Antibody Fv substitutions against an HPr family phosphocarrier protein

The target is an HPr family phosphocarrier protein from Eubacteriales. Its site is a mostly helical surface with adjoining loops, mixing hydrophobic and basic side chains.

Target sequence: MKEFSYVVTQAEGLHVRPAGILAKQAAKYQSDIWLLFNEKKVSARRLFAIMGLGVKCGASVTVQIEGPDEEQACQDILELFQNQL

Starting Fv: VH: EVQLQESGPSLVKPSQTLSLTCSVTGDSVTSSIWSWIRKFPGNKLEYMGYIYPGGGTYYHPSLKSRISITRDTSKNQHYLQLSSVTTEDTATYYCANTVRMYWGEGTLVTVSA VL: DIVLTQSPATLSVTPGDSVSLSCRASQSVSDDLHWYQQKSHESPRLLIKYADELSSGIPSRFSGSGSGTDFTLSINSVETEDFGMYFCQQQFGSTITFGGGTKLEIK

The predicted pose of the binder on its target:
Amino acid sequence: MKEFSYVVTQAEGLHVRPAGILAKQAAKYQSDIWLLFNEKKVSARRLFAIMGLGVKCGASVTVQIEGPDEEQACQDILELFQNQL
Amino acid sequence: EVQLQESGPSLVKPSQTLSLTCSVTGDSVTSSIWSWIRKFPGNKLEYMGYIYPGGGTYYHPSLKSRISITRDTSKNQHYLQLSSVTTEDTATYYCANTVRMYWGEGTLVTVSA
Amino acid sequence: DIVLTQSPATLSVTPGDSVSLSCRASQSVSDDLHWYQQKSHESPRLLIKYADELSSGIPSRFSGSGSGTDFTLSINSVETEDFGMYFCQQQFGSTITFGGGTKLEIK
């Protein structure tokens, strides 16, 4: 299991466009990818579940990744957050 | 425990603006994603758009020039306005919670001269 | 837009029959595919969320399967209250879409 936390820098938070980018990327991996925020845990593959967390700019979200491709998924998802989220 | 109730006119004339209200009870209009959906004669369903917790909106591209979704947090309501209506806008209109996937009762709006 | 194609358009059955309804997406929606039932003069009722998760309060004779582009709603031993319209819906894309529906009617 891999885990990291990230402070969202997008002005509108994990809104439609950033959340959609994340959901499409997350769907490429066999590993489970979870977002944790304010004691809620949702799949990063589910666009409206991501947006429903209400993550705003400056808020910290935790990502947990577990499965057969967790190393590659963690690397790619972290890079996605850094470059586009 | 959560209830969604649509209200507004049942008859609208062509070229007018259709205005509907969704009253939310048992949940907060600022705590989730709230949407409008319509069902045409012939059972075709169309998601029209939605409003986020932060107040931003997303509209179906085919409606983008005519649609407005707004809210009033003090009344715990959100609203649909659809301008320049034609008879093709005749439908049953529903408000819904997109995250939890539950719907209001729906209200039939007929556009007729 | 992601197009959802449902088949058959109409399915005529006798109570007690088991049936399957198909929903095919024009591109992958992962598991973000949901099934609703709508009876005459009622709001849509969520049956299955995320392809195979039975919604709260829905009888276990309903089940869902599939991933990506091909999805199935199954009803084991249809009961008289099951007649009505069935819609699939995806929300993997930012533009949410529905299938055209399958009418389940008494033979």

Every structure and every effect on binding described here is computed, not measured. Numbering runs sequentially along each chain. Binder residues are marked heavy or light, and unmarked residues belong to the target. At the start, both chains surround F48, the heavy chain reaches M51, and light-chain carboxylates pair with R46. Each candidate is compared with the reference, the best design so far.

1. Heavy Y50F comes with light D32R, Y50F and S94G. Heavy Y50 rests on F48 and light Y50 on R46, while light D32 grazes R45, R46 and L47, and light S94 grazes V16, L47 and F48. Of the two designs, the reference is by far the better predicted binder. The candidate has no reliable pose. An arginine beside R45 and R46 may be repelled, but the substitutions cannot be separated.

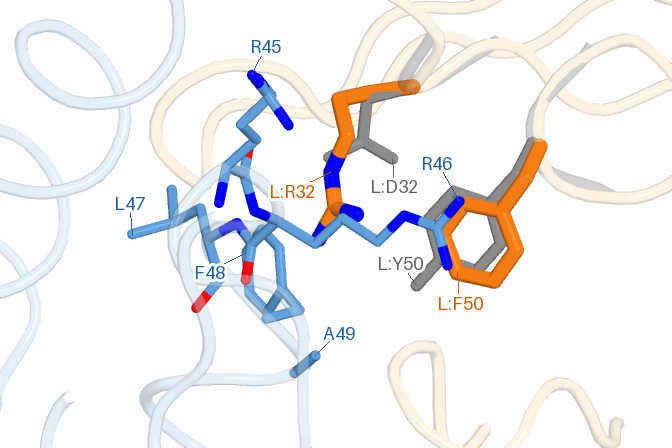
Light D32R and Y50F, overlaid on the reference pose near R45, R46 and L47, with old side chains gray, new ones orange and target residues blue. These views use one predicted model apiece and draw its polar contacts as dashes; the description keeps to bonds found in a majority of the models.

2. Heavy I33F enlarges a CDR-H1 residue lying against F48 and M51. As a result, predicted affinity is lost. The ring keeps those contacts and adds G52, but heavy Y52 loses M51, suggesting that the bulk displaces a neighbor.

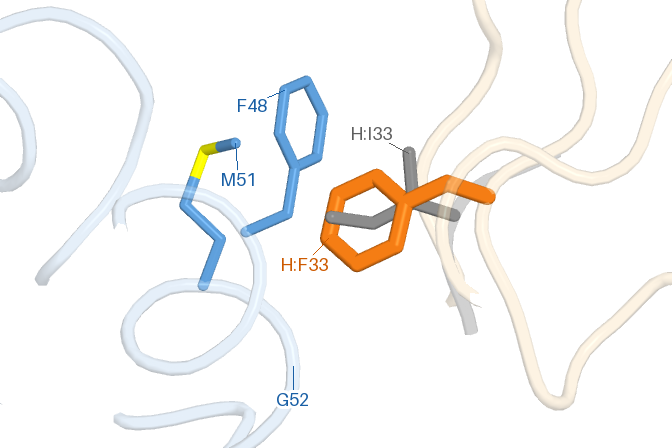
Heavy I33F beside F48, M51 and G52.

3. Light Y50R replaces the CDR-L2 ring lying against R46. Relative to the reference, it greatly weakens the modelled association. No dependable pose emerges, plausibly because a surface suited to stacking with arginine becomes a like charge.

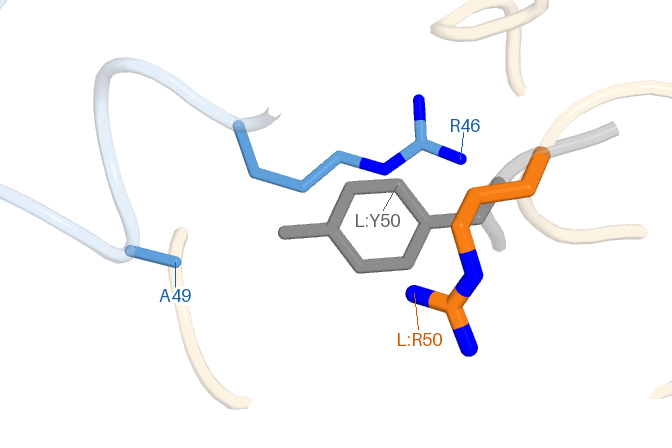
Light Y50R beside R46 and A49.

4. Heavy Y52T joins light D31S, Y50F and S94N. Heavy Y52 covers H15, V16 and M51, light D31 and Y50 engage R46, and light S94 skims V16, L47 and F48. For predicted binding, the set is strongly detrimental. The pose is uncertain. Removing a ring and a salt bridge together could explain this, though no single cause is isolated.

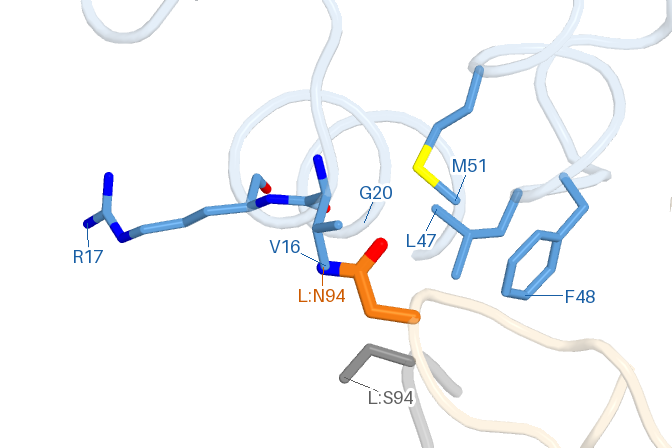
Light S94N, overlaid on the reference pose near V16, L47 and F48.

5. Light S94A removes a CDR-L3 hydroxyl at the edge of V16, L47 and F48. Of the two designs, the better predicted binder is the candidate, which becomes the reference. Alanine makes the same glancing contacts, and heavy Y52 loses V16. The contacts do not explain the gain, but a methyl may suit these nonpolar surroundings better than a hydroxyl.

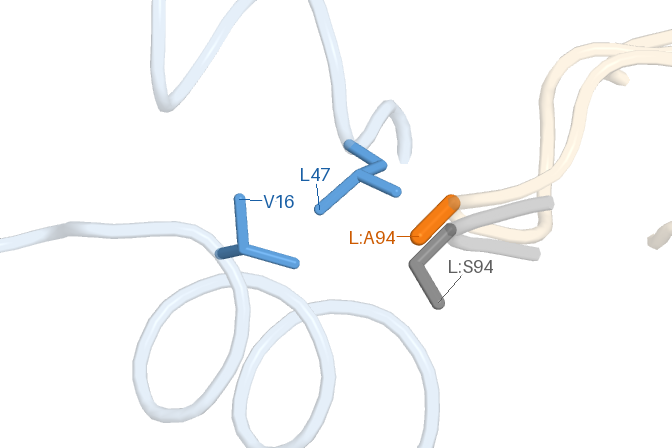
Light S94A beside V16 and L47.

6. Heavy I33V shortens a side chain that now touches F48, M51 and G52. Predicted affinity is gained, and the substitution is carried forward. Valine keeps F48 and M51 and releases G52, while heavy Y52 regains V16. Together with the phenylalanine result, this suggests that space here is limited.

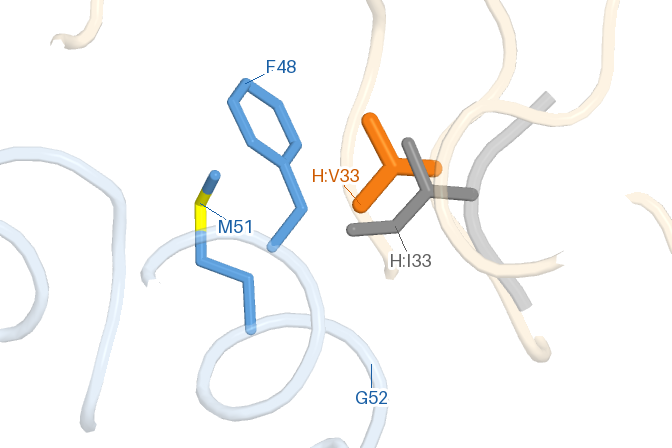
Heavy I33V beside F48, M51 and G52.

7. Heavy V33W accompanies light D31W, G93V and I96F. Heavy V33 meets F48 and M51, light D31 pairs with R46, light G93 brushes L47 and F48, and light I96 rests on F48. The combination sharply weakens the modelled association. No trustworthy pose remains, perhaps because of crowding around F48 and removal of the salt bridge.

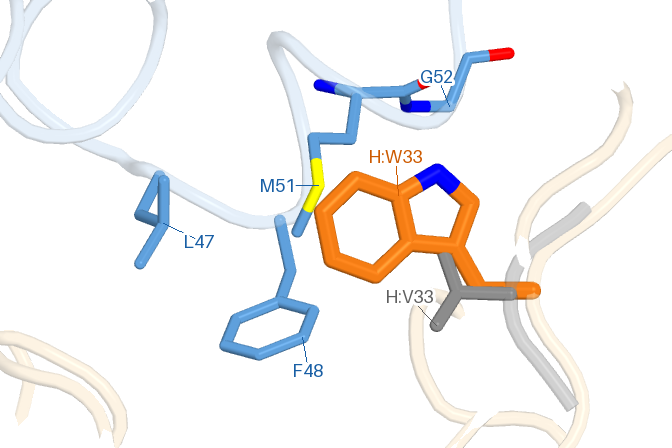
Heavy V33W, overlaid on the reference pose near F48, M51 and G52.

8. Light Q91L swaps a CDR-L3 amide lying against F48 for a hydrocarbon. For predicted binding, it is detrimental. Leucine still meets F48, but light F92 loses A23. The branched side chain may shift the loop, so added hydrophobicity need not help even beside an aromatic ring.

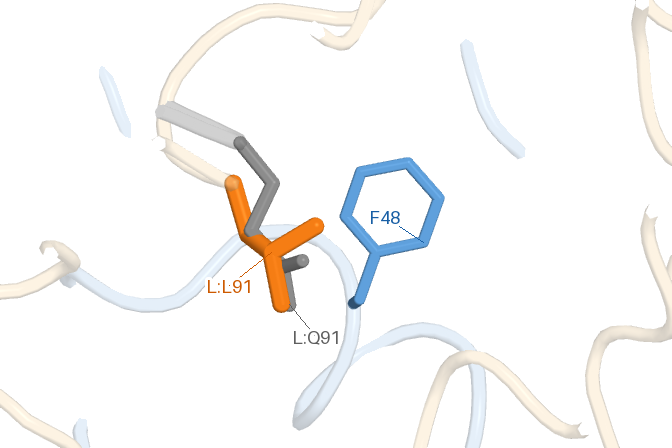
Light Q91L beside F48.

9. Light G93S adds a side chain where glycine just reaches L47 and F48. Neither design is clearly the better predicted binder, so the reference stays. Serine is equally peripheral, and heavy V99 picks up G52. The position appears to tolerate a small polar group.

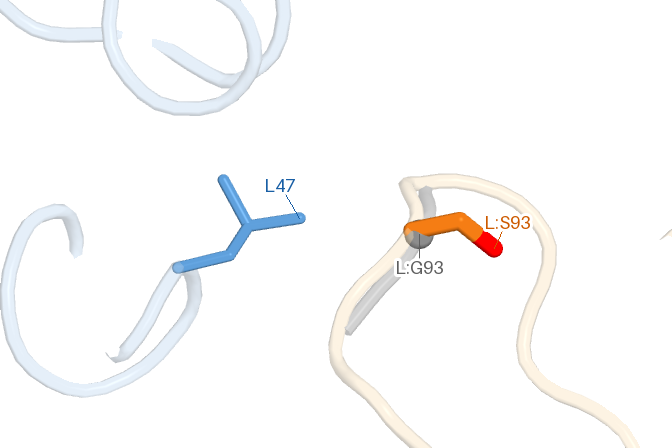
Light G93S beside L47.

10. Light A94D puts a charge where alanine skims V16, L47 and F48. Much predicted affinity is lost. Aspartate makes no persistent target contact, and heavy Y52 loses V16 and M51. A carboxylate is probably costly to desolvate here, consistent with alanine outperforming serine.

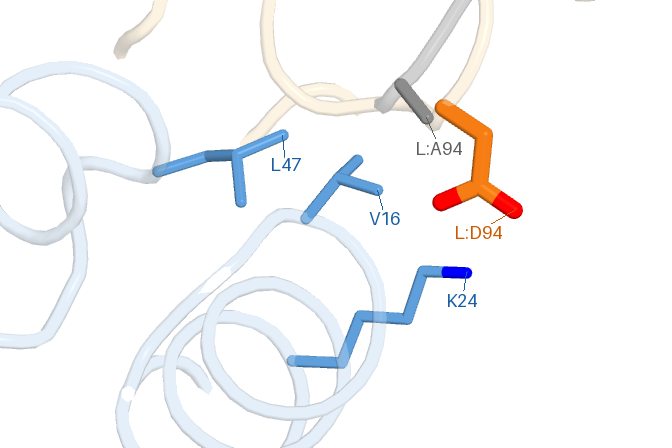
Light A94D with V16, K24 and L47.

11. Light D31R reverses a CDR-L1 charge that pairs with R46. Relative to the reference, it weakens the modelled association. The arginine finds no lasting partner on the target, and the missing salt bridge is the likely cost.

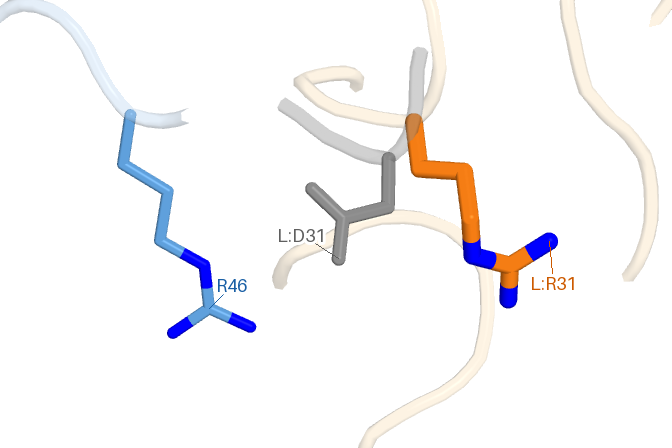
Light D31R beside R46.

12. Heavy S31A and P53F come with light D31E and G93D. Heavy S31 grazes G52, heavy P53 rests on G54, light D31 pairs with R46, and light G93 brushes L47 and F48. For predicted binding, the set is beneficial, and all of it enters the reference. Heavy F53 spreads across L14, H15, M51 and G54, light D93 forms a salt bridge with K24, and light E31 keeps the one with R46. Heavy A31 has no consistent contact, while heavy V99 gains G52. The broader packing and new charge pair are plausible contributors, but neither is tested alone.

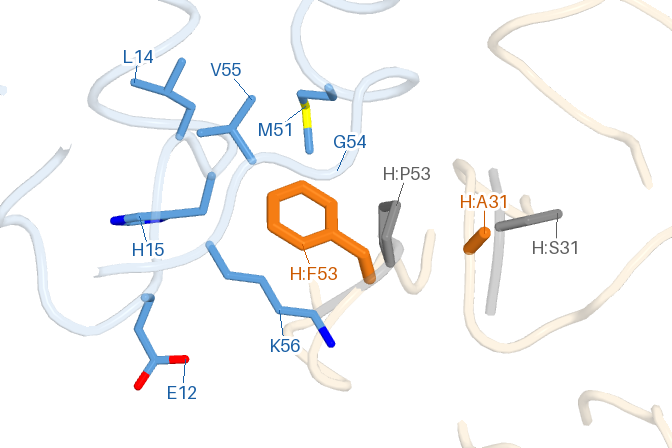
Heavy P53F and S31A near L14, H15, M51 and G54.

13. Heavy Y50L, Y52F and V99P are combined with light Y50L. Heavy Y50 contacts V16 and F48, heavy Y52 covers H15, V16 and M51, heavy V99 meets G52, and light Y50 lies against R46. The reference is much the better predicted binder. The candidate cannot be placed with confidence. Lost aromatic surface or a proline constraining CDR-H3 could be responsible.

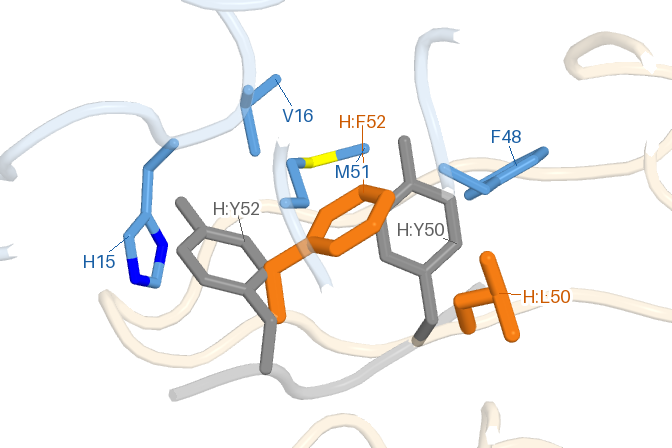
Heavy Y52F and Y50L near H15, V16, F48 and M51.

14. Heavy V99F enlarges the CDR-H3 residue facing G52. The result is a large loss of predicted affinity. Phenylalanine reaches F48 as well as G52, but heavy F53 loses L14 and H15. The ring may prop the heavy chain away from that loop.

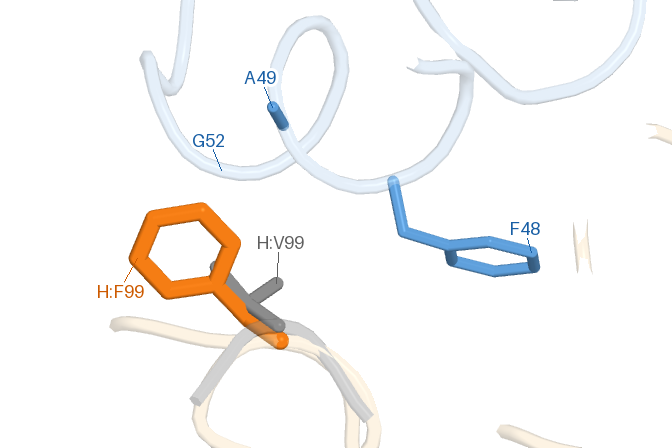
Heavy V99F beside F48, A49 and G52.

15. Heavy Y52S joins light D32A, E53Q and F92W. Heavy Y52 covers H15, V16 and M51, light D32 grazes R45, R46 and L47, light E53 pairs with R46, and light F92 lies on A23, K24 and A27. Together they greatly weaken the modelled association. Heavy S52 only brushes M51, light Q53 only brushes R46, light A32 disengages, and light W92 keeps K24 and A27 without A23. Heavy Y50 gains M51, but heavy F53 loses L14 and light D93 its bridge to K24. Packing and charge pairing probably both suffer.

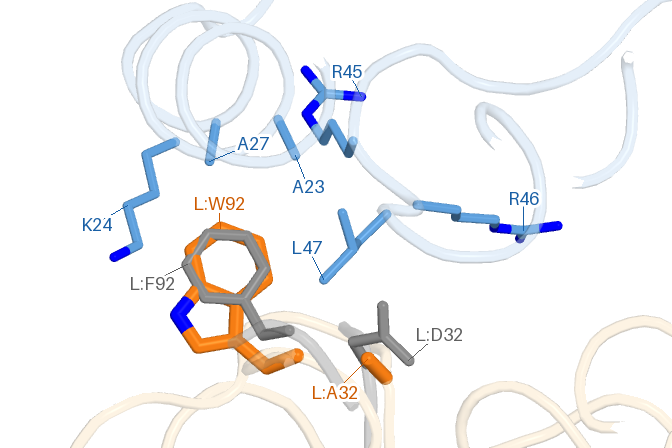
Light F92W and D32A near A23, K24, A27, R45, R46 and L47.

16. Heavy V99M places a longer, flexible side chain where valine meets G52. For predicted binding, it is highly detrimental. Methionine keeps G52, but heavy V33 loses M51 and heavy F53 again loses L14 and H15. The resemblance to phenylalanine suggests that size is the limitation.

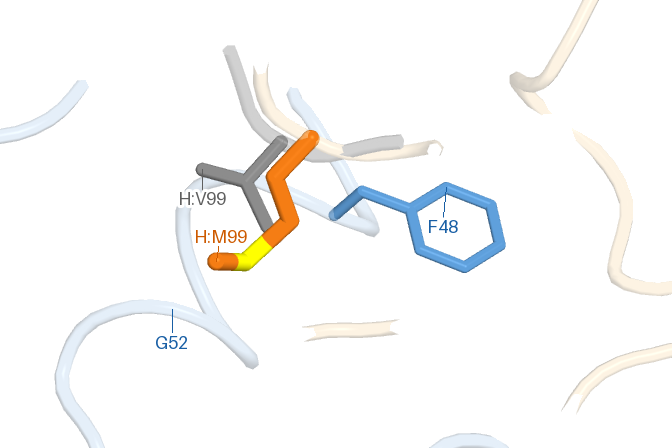
Heavy V99M beside F48 and G52.

17. Light I96Y replaces an aliphatic CDR-L3 contact with F48. Of the two designs, the reference is the better predicted binder by a wide margin. Tyrosine still meets F48 and heavy Y50 gains M51, but heavy Y52 loses V16 and heavy F53 loses L14 and H15. Extra bulk beside F48 apparently unsettles the heavy chain's fit.

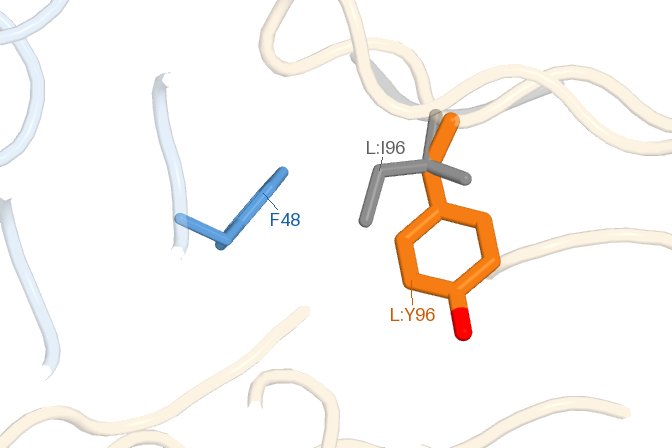
Light I96Y beside F48.

The best design overall is candidate 12, carrying heavy S31A, I33V and P53F with light D31E, G93D and S94A. It has a confidently modelled interface and is predicted to bind far better than the starting Fv.

Final Fv: VH: EVQLQESGPSLVKPSQTLSLTCSVTGDSVTASVWSWIRKFPGNKLEYMGYIYFGGGTYYHPSLKSRISITRDTSKNQHYLQLSSVTTEDTATYYCANTVRMYWGEGTLVTVSA VL: DIVLTQSPATLSVTPGDSVSLSCRASQSVSEDLHWYQQKSHESPRLLIKYADELSSGIPSRFSGSGSGTDFTLSINSVETEDFGMYFCQQQFDATITFGGGTKLEIK

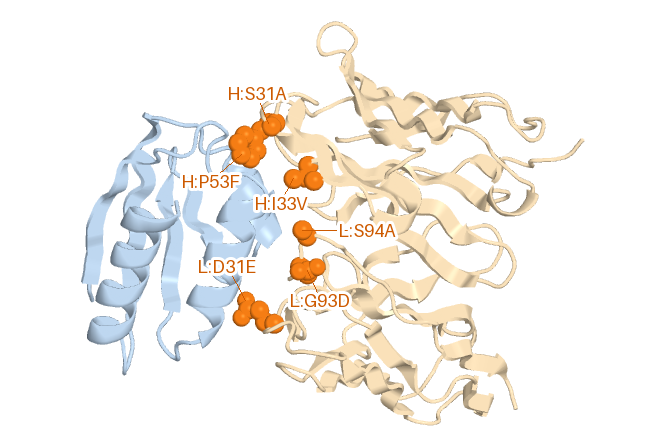
The final complex, with the target pale blue, the binder pale orange and side chains that differ from the start as orange spheres.

The predictions favor a close fit around F48, formed by heavy V33, Y50 and T98 with light Q91 and I96. They prefer compact aliphatic side chains at heavy 33, heavy 99 and light 96, glutamine over leucine at light 91, and alanine at light 94. In the favored design, aromatic rings cover the flanks: heavy Y52 and F53 over the H15 and M51 region, and light F92 over A23, K24 and A27. Acids at light 31 and 53 and a tyrosine at light 50 meet R46, while light D93 pairs with K24. The flanking rings and the acids at light 53 and 93 are never varied alone, so their individual value is less certain. The predictions argue against positive charge facing R46, a carboxylate at light 94, and added bulk against F48 or G52, which tends to cost contacts elsewhere.